Designing a minibinder for SecB

The target is the protein-export protein SecB from Gammaproteobacteria.

Target sequence: MTSDSNATAANSSGDRGPQMAIQRIYVKDMSFETPAGPDVLTREGQAQAAQEMGIGVRRLEPDRYEVMLTLTVTLKDGAQTLYLVEIHQAGVFMISGLEEAELTQVLNVHCPTVLFPYAREAVDSTVMRGGFPPLLLPPVNFDGLYRQAAAQRAAGGTAA

Starting binder sequence: QDIEYLYFALEAEVTPTDGGGWKWTPKRLVVVFVPKDDDDDEPTEEDRQEARRLARRLLRRLQ

All structures and binding effects described here are inferred by computation, and none has been observed experimentally.

1. Problem: The binder receives K36Q in its second strand and L58Q in its helix. How does it compare with the starting design? Solution: Predicted affinity is higher. Lys36 has no steady contact with the target, whereas Gln36 hydrogen-bonds to the backbone of SecB's Val57, as its amide is well suited to do. Position 58 makes no lasting contact in either form, and binder Tyr5 replaces Ile3 against SecB's Leu107. The new hydrogen bond is a plausible cause, though neither mutation is tested alone. This variant becomes the working design.

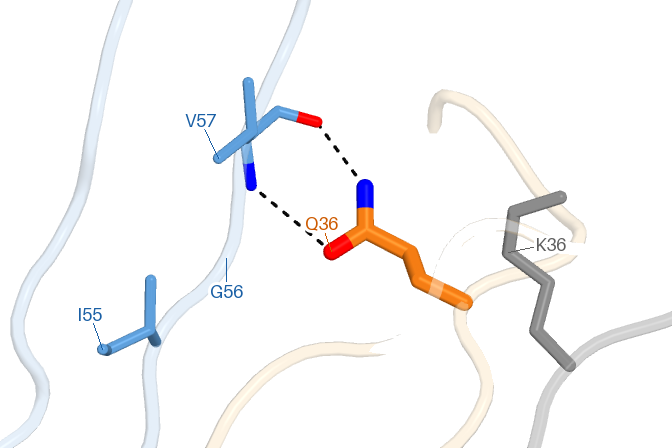
K36Q is shown near SecB's Ile55, Gly56 and Val57, with the old side chain gray, the new one orange and target residues blue. These views use one predicted model apiece and draw its polar contacts as dashes; the text follows the consensus of the predictions, so the two can differ.

2. Problem: What does F8M, in the binder's first strand, do to the working design? Solution: Computed binding stays about level. Like phenylalanine, methionine rests against SecB's Gln51, Met53 and Leu145, and the backbone hydrogen bond to Met53 persists. A flexible hydrophobic chain apparently serves here as well as a ring. The mutation is not kept.

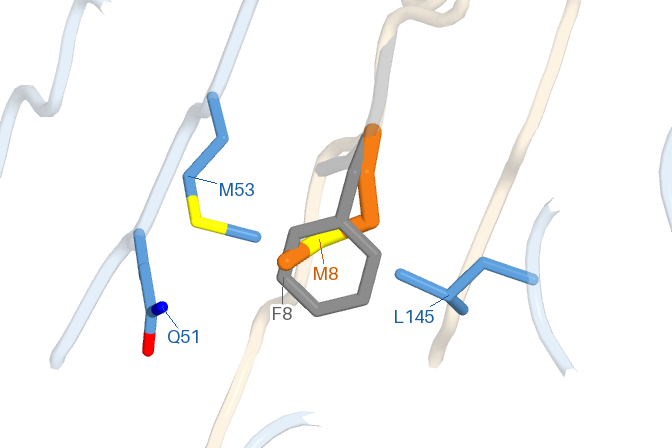
F8M is shown with SecB's Gln51, Met53 and Leu145.

3. Problem: What if F8M is paired with Y5F in the same strand? Solution: Predicted affinity is essentially unchanged. Phe5 covers the same target residues as Tyr5, namely Ile55, Val57 and Leu107, and Met8 again preserves the contacts of Phe8. The tyrosine hydroxyl seems dispensable on this nonpolar patch. The working design stays as it is.

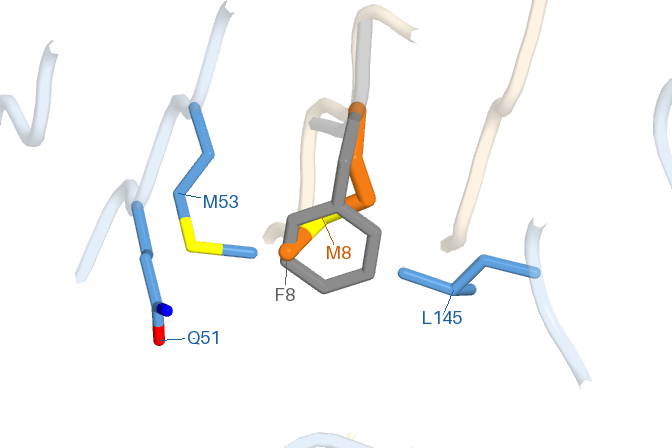
The F8M site is drawn beside target residues Gln51, Met53 and Leu145.

4. Problem: How does Y5F fare alongside E13D, farther down the first strand? Solution: There is little change in computed binding. Phe5 again matches the packing of tyrosine. Glu13 only grazes SecB's Gln46 and Ala47, and the shorter Asp13 grazes Ala47 and Gln48, so shortening this acid probably has little to disturb. Neither mutation is adopted.

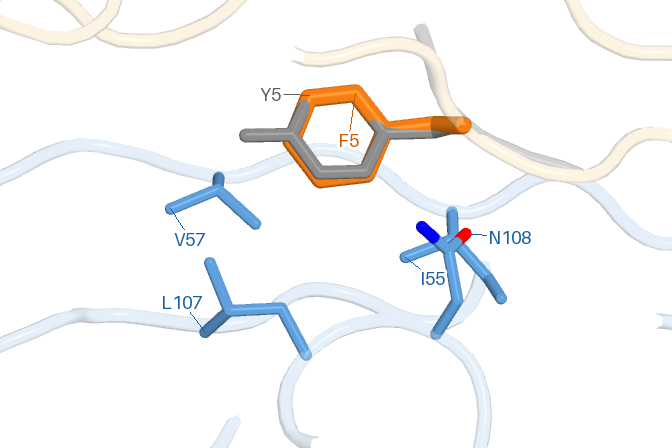
Y5F appears with SecB's Ile55, Val57, Leu107 and Asn108.

5. Problem: E11D shortens one acid in the first strand, and E13R reverses the charge of another. What follows? Solution: Predicted affinity holds roughly steady. Glu11 brushes SecB's Ala49, and Asp11 brushes Ala49 and Ala50. Arg13 lies more fully against the target's Gln46 than glutamate does, but forms no salt bridge. These positions appear tolerant, and the working design is unaltered.

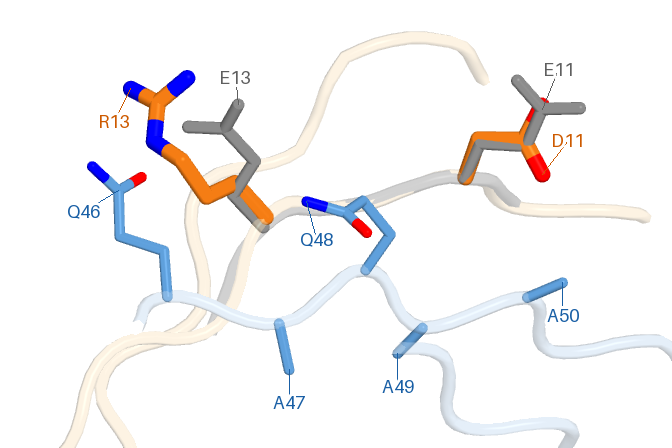
E13R and E11D are shown along SecB's Gln46 to Ala50.

6. Problem: What is the effect of E11F in the first strand, F33N in the second and D41N in a loop? Solution: Computed binding goes down. Phe33 lies against SecB's helix at Tyr146, Ala149, Ala150 and Arg153, while the small, polar Asn33 hardly reaches the two alanines. Phe11 adds packing on the target's Ala50, and position 41 stays at the fringe near Arg58. Lost hydrophobic cover at position 33 is the likeliest explanation, although three simultaneous mutations leave that unproven. The variant is dropped.

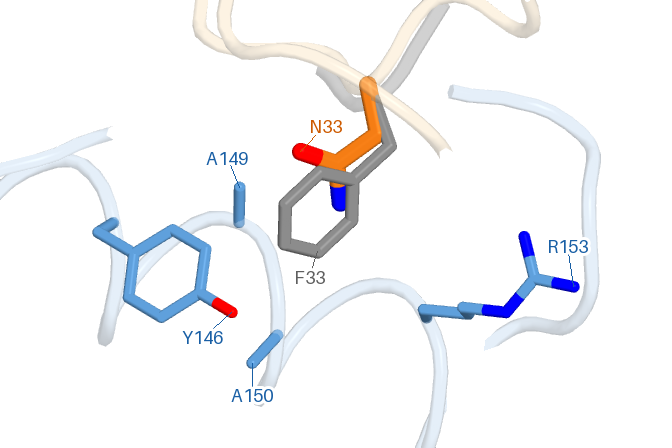
F33N is shown with SecB's Tyr146, Ala149, Ala150 and Arg153.

7. Problem: Does E50A, in the binder's helix, alter predicted affinity? Solution: It remains about the same. Neither Glu50 nor Ala50 has a stable contact with SecB, so removing the charge takes no direct interaction away. The working design retains glutamate.

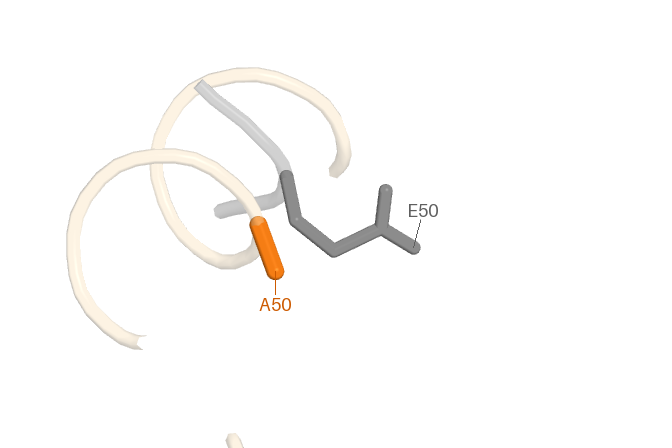
E50A is shown with no target residue close enough to draw.

8. Problem: The first strand takes Y5Q and L10A, and the second takes V31A. What happens? Solution: Predicted affinity is lower. Gln5 still meets SecB's Ile55 and Val57 but loses Leu107. Ala31 keeps only the target's Leu145, giving up valine's packing on Gln148 and Ala149 and its backbone hydrogen bond to Gln152. Ala10 retains the backbone bond that leucine makes with SecB's Gln51. Thinner hydrophobic packing probably accounts for the decline, but it cannot be assigned to one site. All three mutations are discarded.

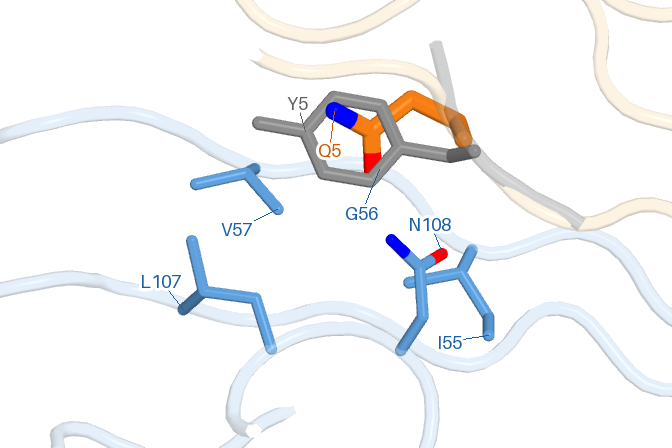
Y5Q is drawn with SecB's Ile55, Gly56, Val57, Leu107 and Asn108.

9. Problem: How do Y5H, A9S and E11K, all in the first strand, affect the design? Solution: Together they bring computed binding down. His5 reaches SecB's Ile55 and Val57 but, unlike tyrosine, misses Leu107. Positions 9 and 11 touch the target only lightly before and after, and binder Val31 loses its backbone bond to SecB's Gln152. Both polar replacements at position 5 thus miss Leu107, which suggests a preference for a larger, more hydrophobic ring, though neither is tested alone. The variant is set aside.

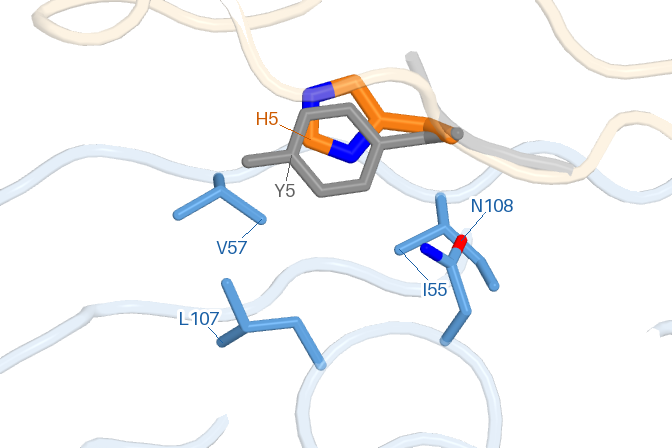
Y5H is shown beside SecB's Ile55, Val57, Leu107 and Asn108.

10. Problem: What results when Y5F and F8M are combined with the loop mutation D39L? Solution: Computed binding goes up. Asp39 merely skims SecB's Arg58, whereas Leu39 packs against Val57 and makes a backbone hydrogen bond with Arg59. Phe5 and Met8 preserve the contacts of the residues they replace. Because that pair alone makes little difference in variant 3, the gain points to D39L, whose nonpolar side chain may anchor the loop on the target's strand. All three mutations enter the working design.

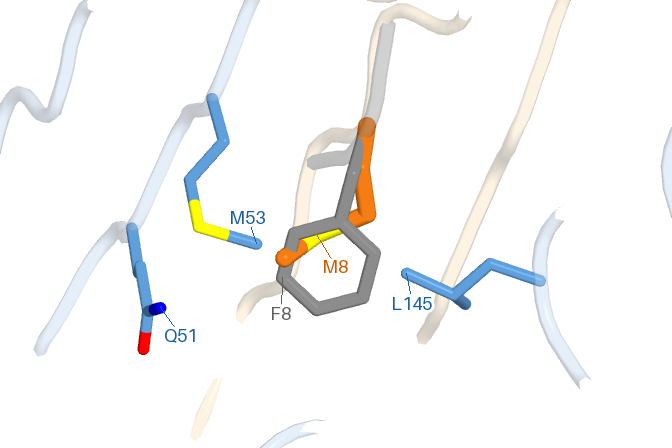
The F8M mutation appears with target residues Gln51, Met53 and Leu145.

11. Problem: How does this working design respond to A9L and E13D in the first strand, plus F33L in the second? Solution: Predicted affinity hardly moves. Leu9 packs on SecB's Glu52, which alanine only brushes, and position 13 stays peripheral. Leu33 keeps all of phenylalanine's partners on the target helix, suggesting that a sizeable aliphatic group can do the ring's job. Meanwhile, binder Leu6 loses its packing on SecB's Asn108 and Tyr146, so small gains and losses may cancel. None of the mutations is kept.

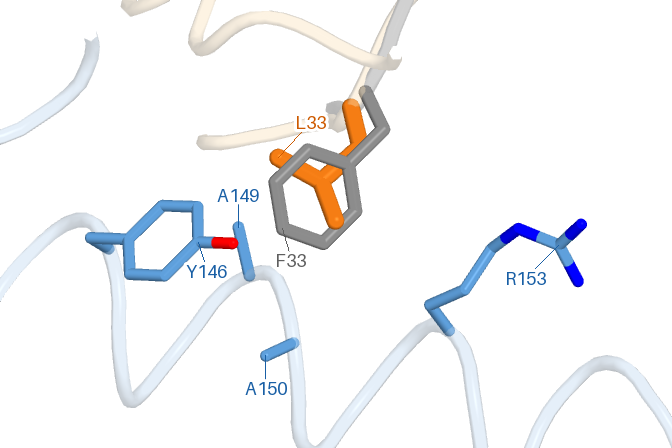
F33L is shown against SecB's Tyr146, Ala149, Ala150 and Arg153.

12. Problem: What comes of Y7F, which removes a hydroxyl from the first strand? Solution: Computed binding is much as before. Both rings lie over SecB's Glu52, Met53 and Gly54. The hydroxyl bonds to Glu52 in some models but not in the working design, so its removal probably costs little. Tyr7 stays.

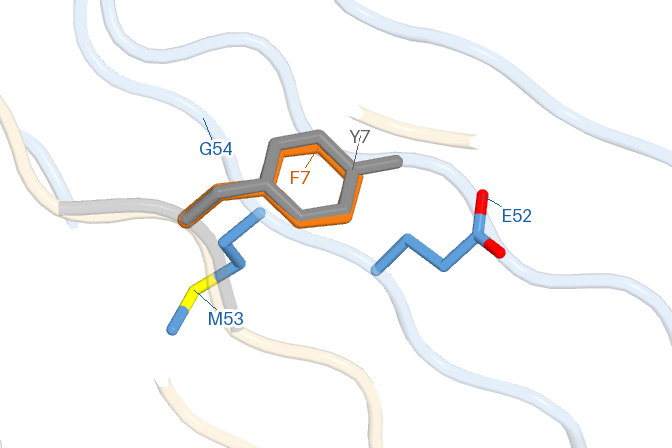
Y7F is drawn with SecB's Glu52, Met53 and Gly54.

13. Problem: What do L29F in the second strand and R56Q in the helix do together? Solution: They leave predicted affinity about even. Phe29 packs on SecB's Leu145, which Leu29 only just reaches. Gln56 exchanges arginine's salt bridge to the target's Glu52 for a hydrogen bond. Added packing might offset the lost charge pair, or both effects might be small. The working design takes neither.

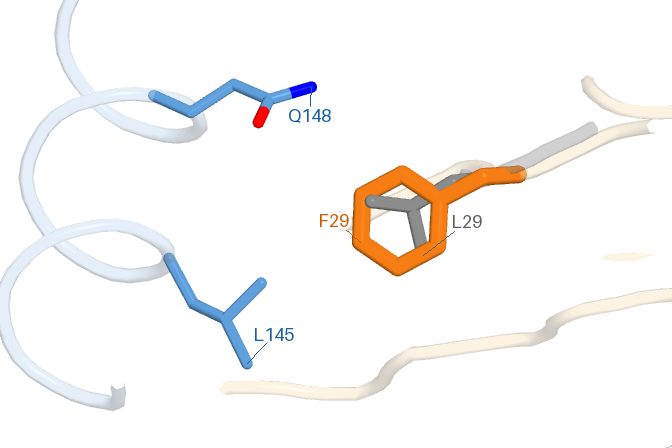
L29F is shown near SecB's Leu145 and Gln148.

14. Problem: How does A55L, in the binder's helix, compare with the working design? Solution: This variant has higher predicted affinity. Neither alanine nor leucine is in steady contact with SecB here. Elsewhere, binder Tyr7 loses packing on the target's Glu52 and Met53, and Met8 loses Gln51, so the contacts do not explain the gain. Leucine might steady the binder's own fold, but that is conjecture. A55L is carried forward.

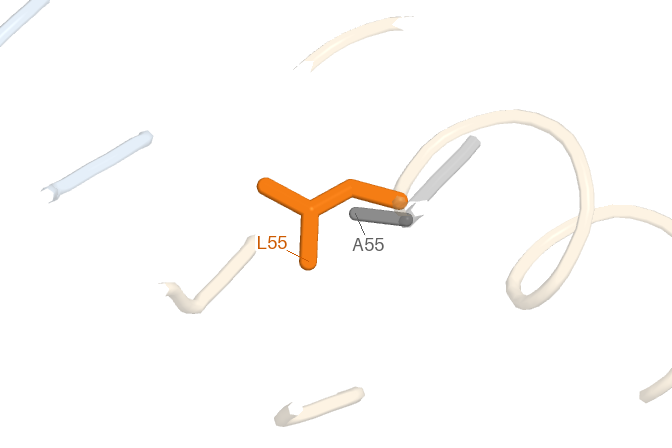
A55L is shown without target residues, since none lies close enough.

15. Problem: What happens with A12E in the first strand? Solution: Computed binding goes down. Glu12 keeps alanine's backbone hydrogen bond with SecB's Ala49 and adds a hydrogen bond to Gln51, but nearby binder Val14 loses its packing on the target's Ala47. A longer, charged side chain may crowd this end of the paired strands, or shed water at a cost that one bond cannot repay. Ala12 is retained.

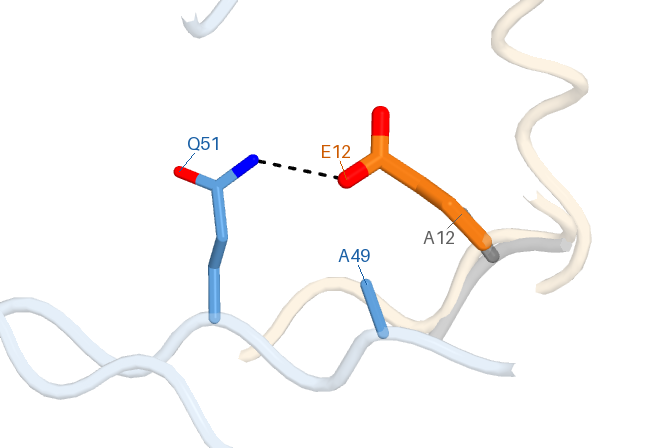
A12E appears beside SecB's Ala49 and Gln51.

16. Problem: What does F33L do on its own? Solution: Predicted affinity shows no clear change. Leu33 still covers SecB's Tyr146, Ala149 and Ala150, although here it loses phenylalanine's contact with Arg153. Taken with variants 6 and 11, this suggests that hydrophobic bulk matters more than aromaticity at this position. Phe33 remains.

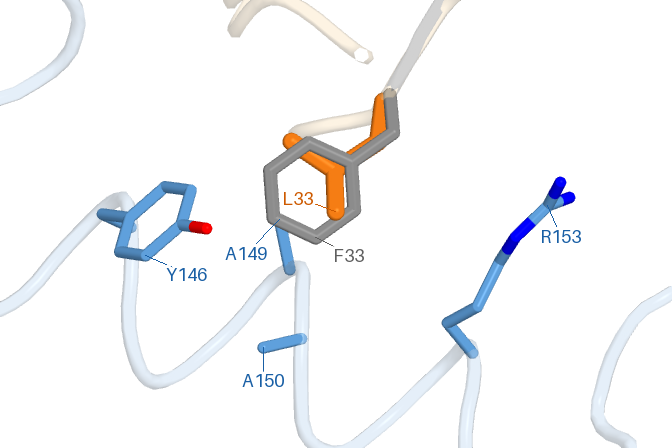
F33L is drawn with target residues Tyr146, Ala149, Ala150 and Arg153.

The best design overall is variant 14, which carries Y5F, F8M, K36Q, D39L, A55L and L58Q. Its predicted affinity is far higher than that of the starting design, and its interface is modelled with confidence.

Final binder sequence: QDIEFLYMALEAEVTPTDGGGWKWTPKRLVVVFVPQDDLDDEPTEEDRQEARRLLRRQLRRLQ

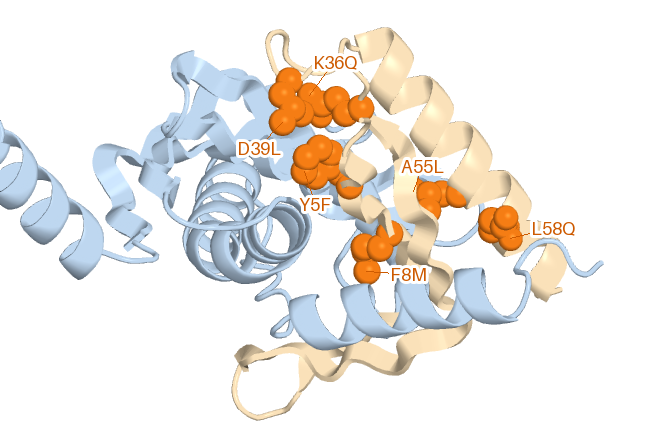
The final complex shows SecB in pale blue and the binder in pale orange, with side chains that differ from the start as orange spheres.

The predictions favor a binder that pairs a strand with SecB's, through backbone hydrogen bonds from binder positions 6, 8, 10, 12 and 14 to the target's Ile55, Met53, Gln51, Ala49 and Ala47. Hydrophobic side chains flank this pairing: tyrosine or phenylalanine at position 5 for SecB's Ile55, Val57 and Leu107, and phenylalanine or methionine at position 8 for Met53 and Leu145. Binder Val31 and a phenylalanine or leucine at position 33 cover the target's helix around Ala149. Binder Trp22 and Trp24, which are never varied, lie on the target's loop around Leu135.

The favored design also reaches SecB's Val57 and Arg59 through Gln36 and Leu39, has leucine at position 55 for reasons the contacts leave open, and pairs Arg52 and Arg56 with the target's Glu52. Binder positions 13 and 50 appear forgiving. The predictions argue against glutamate at position 12 and, less firmly because the mutations come in groups, against polar residues at positions 5 and 33 or a smaller side chain at position 31.